# Shaping a minibinder against archaeal ribonuclease HII

A lysine at the end of a helix marks this site on archaeal ribonuclease HII, offering a charged tip for pairing and a long hydrocarbon stem for packing. Nearby, a target strand pairs with the third strand of a 70-residue minibinder. All structures and outcomes here are computed, so experiments might tell a different story.

Target sequence: MHEEVQCGIDEAGRGPVIGPMVISIVCCKEEYLREIGVKDSKMLSRKRREYLFDKITKNCAYSYVVVSPETLNKDMASESLNKIEENYILELLSKAEGIVYIDCFDVIEERAEKYIREKSGKEVVCKHKADSIYPAVSAASIVSKVIRDREIDKIAEKYGFFGSGYPSDPRTIDFLRKAMQQGLDLRSVARIHWETYKKIKEDVESGQKKLF

Starting binder: MRVELREDSDGRLNAQLVVREEGKGHTIDWYANFSDLKDKDKLRENLRLVRSYNPVFPEASEELERIIDR

In silico complex, binder last:
Amino acid sequence: MHEEVQCGIDEAGRGPVIGPMVISIVCCKEEYLREIGVKDSKMLSRKRREYLFDKITKNCAYSYVVVSPETLNKDMASESLNKIEENYILELLSKAEGIVYIDCFDVIEERAEKYIREKSGKEVVCKHKADSIYPAVSAASIVSKVIRDREIDKIAEKYGFFGSGYPSDPRTIDFLRKAMQQGLDLRSVARIHWETYKKIKEDVESGQKKLF
Amino acid sequence: MRVELREDSDGRLNAQLVVREEGKGHTIDWYANFSDLKDKDKLRENLRLVRSYNPVFPEASEELERIIDR
Repeated sequence: MHEEVQCGIDEAGRGPVIGPMVISIVCCKEEYLREIGVKDSKMLSRKRREYLFDKITKNCAYSYVVVSPETLNKDMASESLNKIEENYILELLSKAEGIVYIDCFDVIEERAEKYIREKSGKEVVCKHKADSIYPAVSAASIVSKVIRDREIDKIAEKYGFFGSGYPSDPRTIDFLRKAMQQGLDLRSVARIHWETYKKIKEDVESGQKKLF
Repeated sequence: MRVELREDSDGRLNAQLVVREEGKGHTIDWYANFSDLKDKDKLRENLRLVRSYNPVFPEASEELERIIDR
């Protein structure tokens, strides 16, 4: 019996104000991915994600890109986040020969799908919540999340605890406020074009002007 | 290209191949895994599958086959 290979792409960390975005491709026997349970997990514990990451990275073909905050800060001066993510996806697609399923980051699925097909010449399907539909996309999601978690841990070793890095996390907001009050240069770890970053910086600068 | 061999807890010999490529302002590492290298039928099937996804490693396939034949 000829086992069918499925390829999937997903990212982690598109929305955070701290840390990188990670984009991964996973190509693997679909039967194997279902066997280890990547699709059946709606809410994965960190322990479960690490277990699946180990299985995926030892049994599948895969690749990933870590897009640093410094890179995002530089590139978003002239490009949208959608365009930046699309360009990395084009690089990850370069070795694919079959259909690749992509968790759609664009509000409009057909816009992303058409652009990527035109630029890559590859057969792609972009769907919202594709990680719930295609096991290979769920596997790519797991790889991206674990890699990002490890990059976040490296940042925390250097700068101290800052929560999840998401704007909705009050621990992240508290970290950014305190670091800015202390005059720390955050450009290598925080996304300076995010509205959250700009608002905290404005508030800190206004409060410091009142003291002086 | 890097080839890493690992024996798992069941005594199976497995390989991971890593090819590093230069992108624009970054590098990309490409990983392919081959399980149970002493089982030649399984290895050949894995090589067929990798070739169908991306035949990136024809030279690595030959090198892996040489390793197995030792």

## 1. Positions 31 and 54

Problem: Would changing tyrosine 31 to phenylalanine and asparagine 54 to lysine make the binder better?

Solution: Probably not; it looks far worse. Binder Tyr31 pairs backbones with target Tyr62 and rests against it, while binder Asn54 hydrogen-bonds to target Lys95's backbone. The mutant cannot be placed reliably, so repulsion between the lysines is only a possibility.

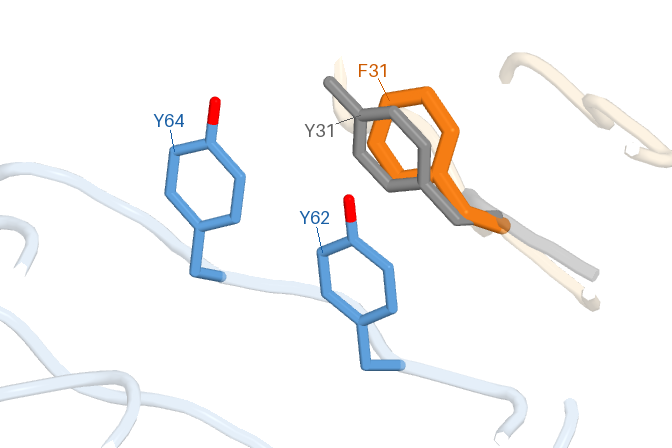
Tyrosine 31 to phenylalanine, with the old side chain gray, the new one orange, and target Tyr62 and Tyr64 blue. In every panel, a dashed line is a polar contact in that particular model; only those that persist from model to model count as bonds in the text.

## 2. Positions 29 and 49

Problem: Should changing aspartate 29 to tyrosine and leucine 49 to methionine weaken binding?

Solution: Yes, predicted binding is far worse. Binder Asp29's backbone bonds to target Ser63, and binder Leu49 grazes target Glu3, Val5 and Lys29. No dependable complex emerges to show which substitution hurts.

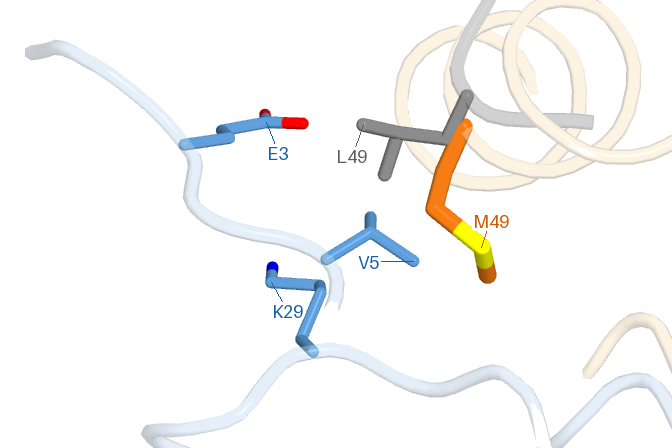
Leucine 49 to methionine, near target Glu3, Val5 and Lys29.

## 3. Positions 51 and 54

Problem: Is binding gained or reduced by changing arginine 51 to isoleucine and asparagine 54 to aspartate?

Solution: Greatly reduced, in the prediction. Binder Arg51 brushes target Glu97, and binder Asn54 holds target Lys95. Both substitutions make the binder more negative near that glutamate, a possible cause, though the mutant's placement is uncertain.

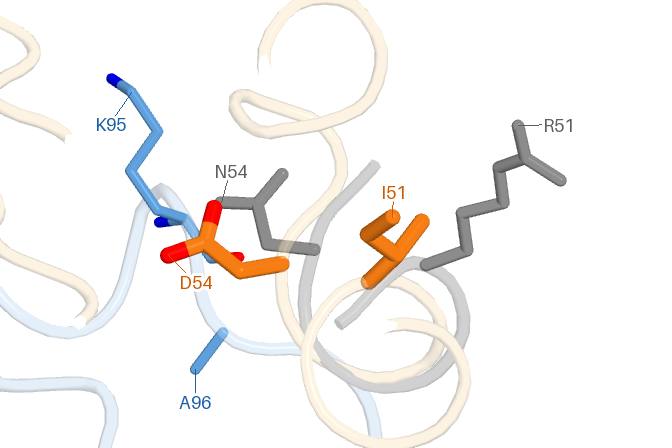
Asparagine 54 to aspartate and arginine 51 to isoleucine, with target Lys95 and Ala96.

## 4. Positions 28 and 31

Problem: Can I change isoleucine 28 to histidine and tyrosine 31 to isoleucine without losing binding?

Solution: No, binding is expected to drop sharply. Binder Ile28 lies against target Val65 and Glu91, and binder Tyr31 against target Tyr62. The substitutions may spoil this strand's packing, but no trustworthy complex confirms it.

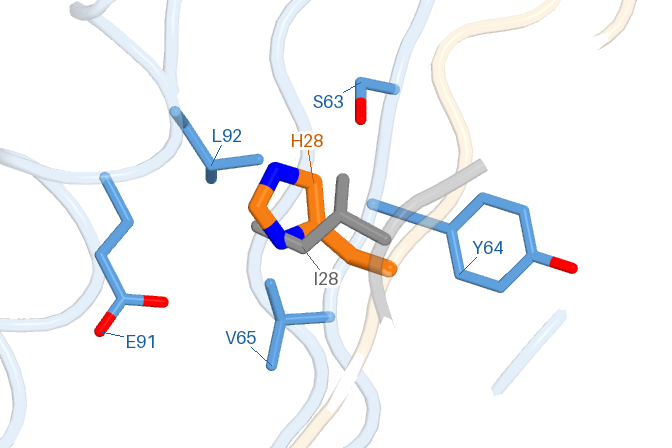
Isoleucine 28 to histidine, beside target Val65, Glu91 and Leu92.

## 5. Positions 46 and 52

Problem: Would changing asparagine 46 to lysine and serine 52 to alanine help?

Solution: Probably not; it looks much worse, with no convincing bound arrangement. Binder Asn46 and Ser52 only skim target Lys29 and Glu97, respectively. Such light contacts do not explain so large a loss.

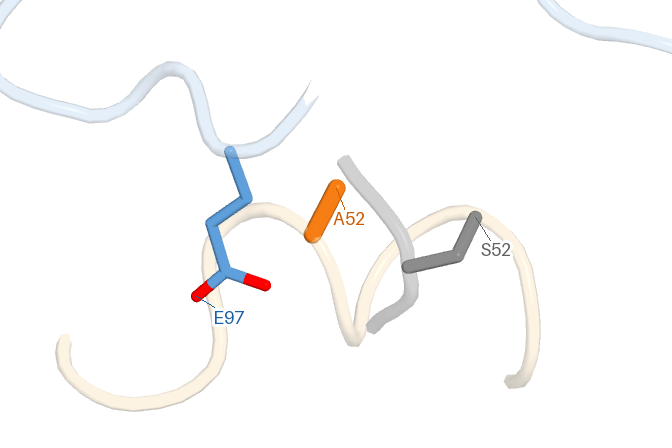
Serine 52 to alanine near target Glu97, with the mutant overlaid on the earlier pose.

## 6. Positions 21 and 30

Problem: Should we expect weaker binding from changing glutamate 21 to serine and tryptophan 30 to glutamine?

Solution: Yes, far weaker by prediction, so the starting binder remains the best design so far. Binder Glu21 forms a salt bridge with target Lys95, while binder Trp30 nestles against target Ser63, Leu92 and Lys95. Removing both charge and ring plausibly explains why no reliable complex appears.

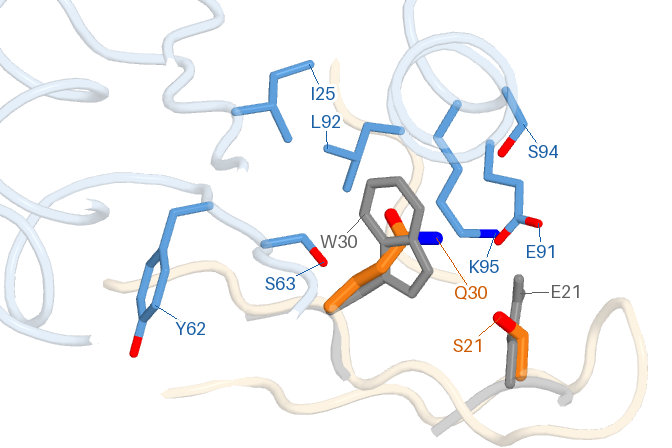
Tryptophan 30 to glutamine and glutamate 21 to serine, overlaid on the earlier pose near target Ser63, Leu92 and Lys95.

## 7. Positions 24 and 33

Problem: Is binding gained or reduced by changing lysine 24 to serine and asparagine 33 to glycine?

Solution: Gained, by prediction, and both substitutions are kept. Binder Asn33 bonds to the backbone of target Thr57 and Cys60; Gly33 instead pairs its own backbone with Cys60, and neighboring Ala32 settles against target Ala61. Glycine may let the strands draw closer, though its effect is not isolated. Binder Ser24 gives up a faint contact with target Glu91.

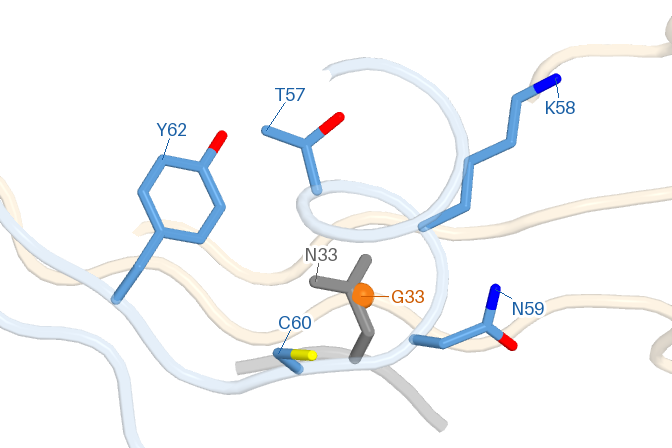
Asparagine 33 to glycine, beside target Thr57, Asn59 and Cys60.

## 8. Positions 34 and 42

Problem: Can I safely change phenylalanine 34 to tyrosine and lysine 42 to leucine?

Solution: No, modelled binding falls steeply. The binder shifts, and its residue 34 trades a backbone hydrogen bond with target Lys58 for packing alone, perhaps loosening the strand pairing. Binder Leu42 loses a slight contact with target Asn59.

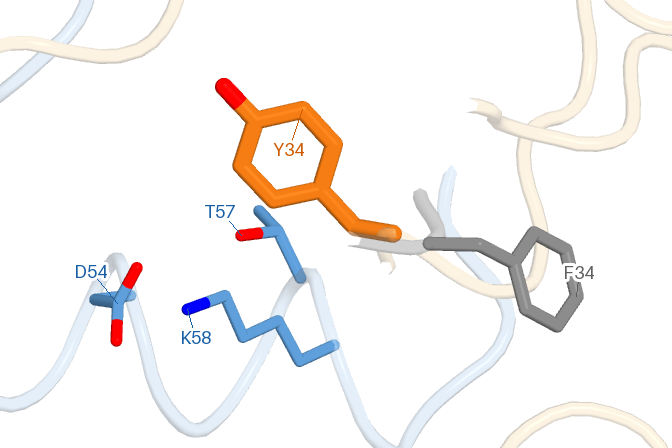
Phenylalanine 34 to tyrosine near target Thr57 and Lys58, with the old binder overlaid on the new pose.

## 9. Positions 16 and 48

Problem: Would changing glutamine 16 to isoleucine and arginine 48 to glutamate improve the binder?

Solution: Probably not; it looks far worse. Binder Gln16's hydrogen bond to target Tyr62 disappears, as does binder Arg48's salt bridge with target Glu4. Glutamate probably suits this acidic stretch poorly, although either substitution could contribute.

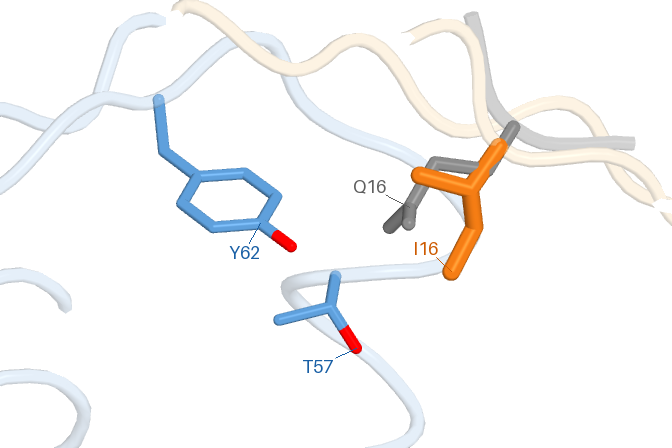
Glutamine 16 to isoleucine, near target Thr57 and Tyr62.

## 10. Positions 16 and 49

Problem: Should changing glutamine 16 to serine and leucine 49 to glutamate give poorer binding than the best design so far?

Solution: Yes, much poorer, as computed. Binder Ser16 loses the bond to target Tyr62. Binder Glu49 still meets target Lys29 but loses leucine's contact with target Val5, suggesting that a charge fits this nonpolar spot badly.

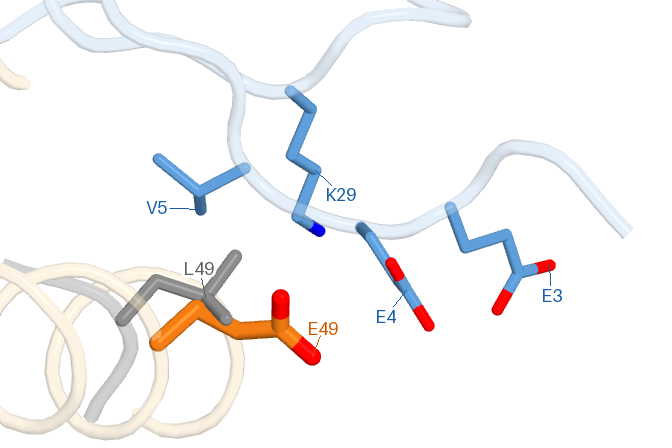
Leucine 49 to glutamate, near target Glu3, Glu4, Val5 and Lys29.

## 11. Positions 28 and 54

Problem: Does binding rise or fall on changing isoleucine 28 to arginine and asparagine 54 to lysine?

Solution: It is predicted to fall. Binder Arg28 still touches target Val65 and gains a salt bridge with target Glu91. However, binder His26 loses its bond to Glu91, binder Glu21 its bridge to target Lys95, and Lys54 finds no steady partner. The new pairing may displace more useful ones.

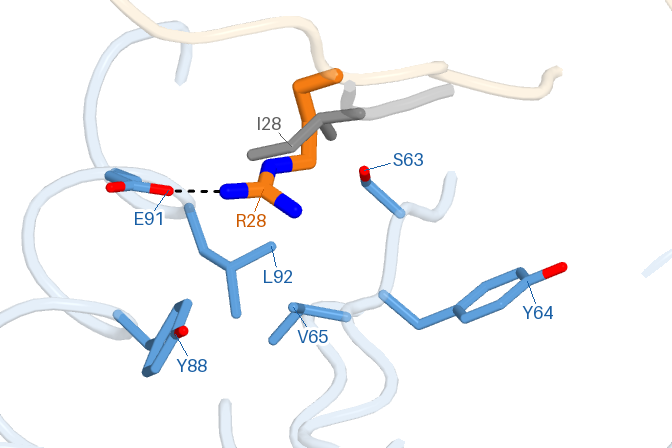
Isoleucine 28 to arginine, beside target Val65, Tyr88 and Glu91.

## 12. Positions 21 and 32

Problem: Can I order glutamate 21 to alanine with alanine 32 to methionine without losing binding?

Solution: No, expected binding drops. Binder Ala21 touches target Lys95 but cannot form the salt bridge, and binder Met32 meets target Ala61 as alanine does. Hydrogen bonds to target Glu91 and Glu97 also vanish, so lost polar contacts may be responsible.

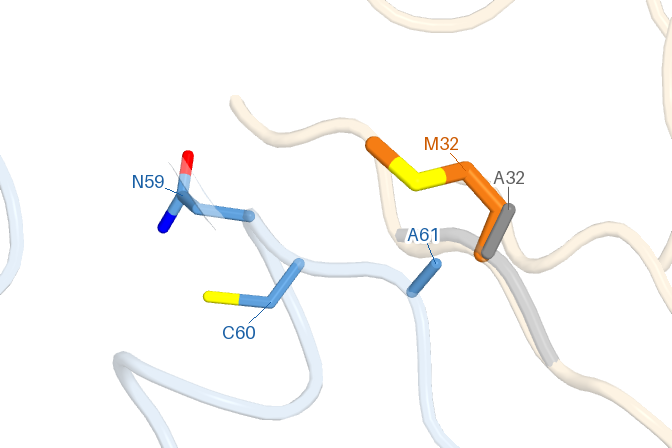
Alanine 32 to methionine, beside target Asn59, Cys60 and Ala61.

## 13. Positions 32 and 42

Problem: Would changing alanine 32 to methionine and lysine 42 to arginine make a better binder?

Solution: Probably not; it looks worse. Binder Met32 adds contact with target Cys60, and binder Arg42 bonds to target Asn59, but packing against target Val5 and a backbone bond to target Glu97 are lost. Both Met32 mutants fare worse, hinting that bulk here disturbs the fit.

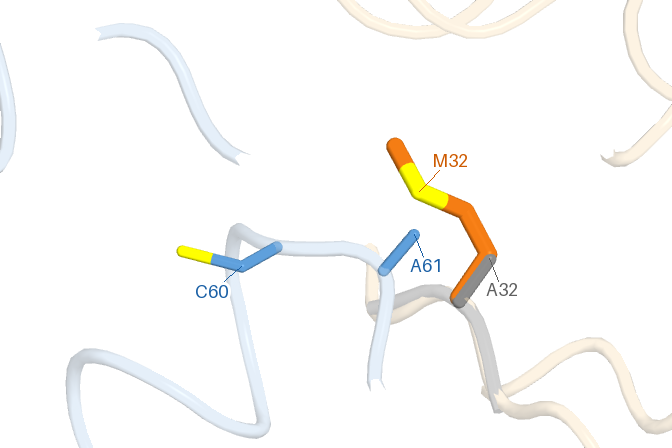
Alanine 32 to methionine, against target Cys60 and Ala61.

## 14. Positions 36 and 53

Problem: Should changing aspartate 36 to glycine and tyrosine 53 to leucine weaken binding?

Solution: No, predicted binding improves, and both substitutions carry forward. Binder Tyr53 rests on target Val5, Cys27 and Ala61 and pairs backbones with target Glu97, whereas Leu53 makes only light contacts. Binder residue 36 has no steady contact either way. Binder Ser35 gains a backbone bond to target Asn59, while Gln16 loses its bond to target Tyr62. These contacts do not readily explain the gain.

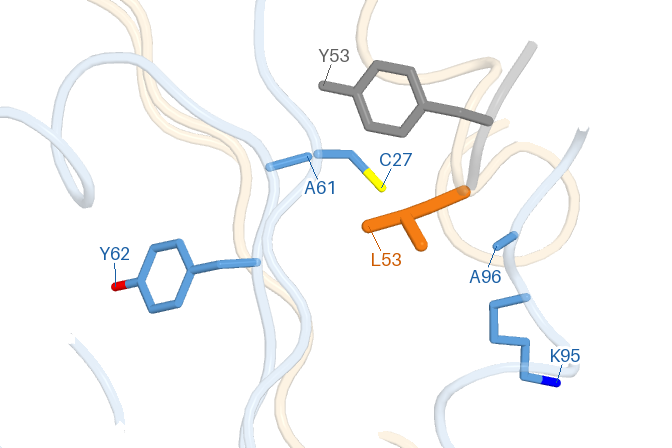
Tyrosine 53 to leucine near target Cys27, Ala61 and Ala96, with the old binder overlaid on the new pose.

## 15. Positions 49 and 52

Problem: Is binding gained or reduced by changing leucine 49 to valine and serine 52 to proline?

Solution: Gained, as modelled, and both are kept. Where binder Ser52 only grazes target Glu97, Pro52 pairs backbones with it and sits against target Val5 and Cys7. Binder Val49 trades leucine's packing for several light contacts. Proline may stiffen the loop and cover nonpolar surface, though valine could share the credit.

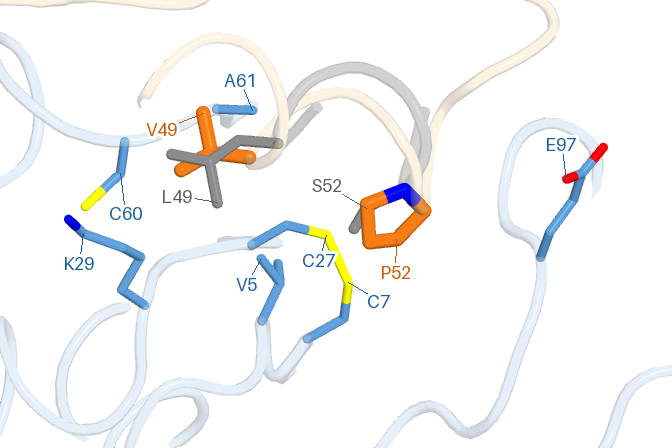
Serine 52 to proline and leucine 49 to valine, with target Val5, Cys7, Cys27 and Glu97.

## 16. Positions 23 and 58

Problem: Can I order glycine 23 to serine with proline 58 to serine without losing binding?

Solution: Yes, binding is expected to improve, and both are kept. Binder Ser23 turns a glancing contact with target Glu91 into a hydrogen bond, while binder Gly33 and Ser35 gain bonds to the backbone of target Asn59 and Lys58, respectively. Binder residue 58 has no steady contact before or after, so any contribution is probably indirect.

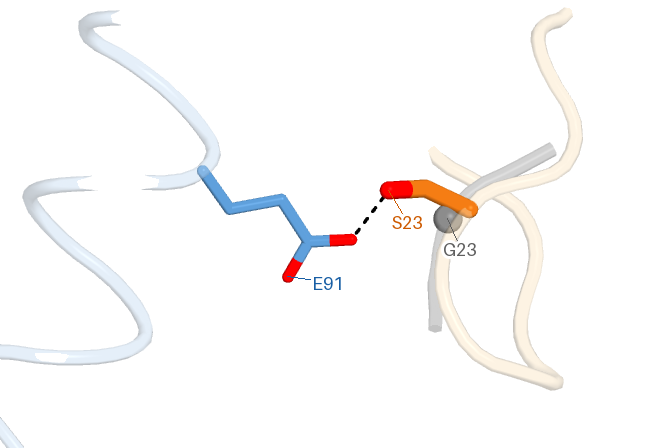
Glycine 23 to serine, beside target Glu91.

## What this target wants

Mutant 16 is the best overall, predicted to bind far better than the start. It combines the substitutions of mutants 7, 14, 15 and 16.

Final binder: MRVELREDSDGRLNAQLVVREESSGHTIDWYAGFSGLKDKDKLRENLRVVRPLNPVFSEASEELERIIDR

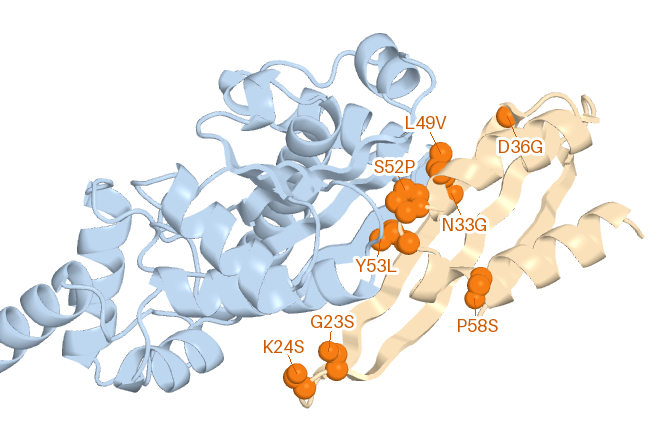
The final complex, with the target pale blue, the binder pale orange, and side chains that differ from the start as orange spheres.

The predictions favor a binder strand, residues 29 to 35, hydrogen-bonded along target Lys58 to Ser63. They favor nonpolar Ile28 against target Val65, aromatic Trp30 against target Ile25, Leu92 and Lys95, aromatic Tyr31 on target Tyr62, and small residues at binder positions 32 and 33.

On one flank, they favor an acid at binder position 21 for target Lys95, and hydrogen-bond donors at 23 and 26 for target Glu91. On the other, they favor nonpolar binder Val49, Pro52 and Leu53 over the patch around target Val5 and Cys27, with positive binder Arg48 facing target Glu3.

They disfavor bulk at binder position 32, acids at 48 or 49, histidine or arginine at 28, and charges at 54. Because every mutant pairs two substitutions, each single-position preference remains an inference.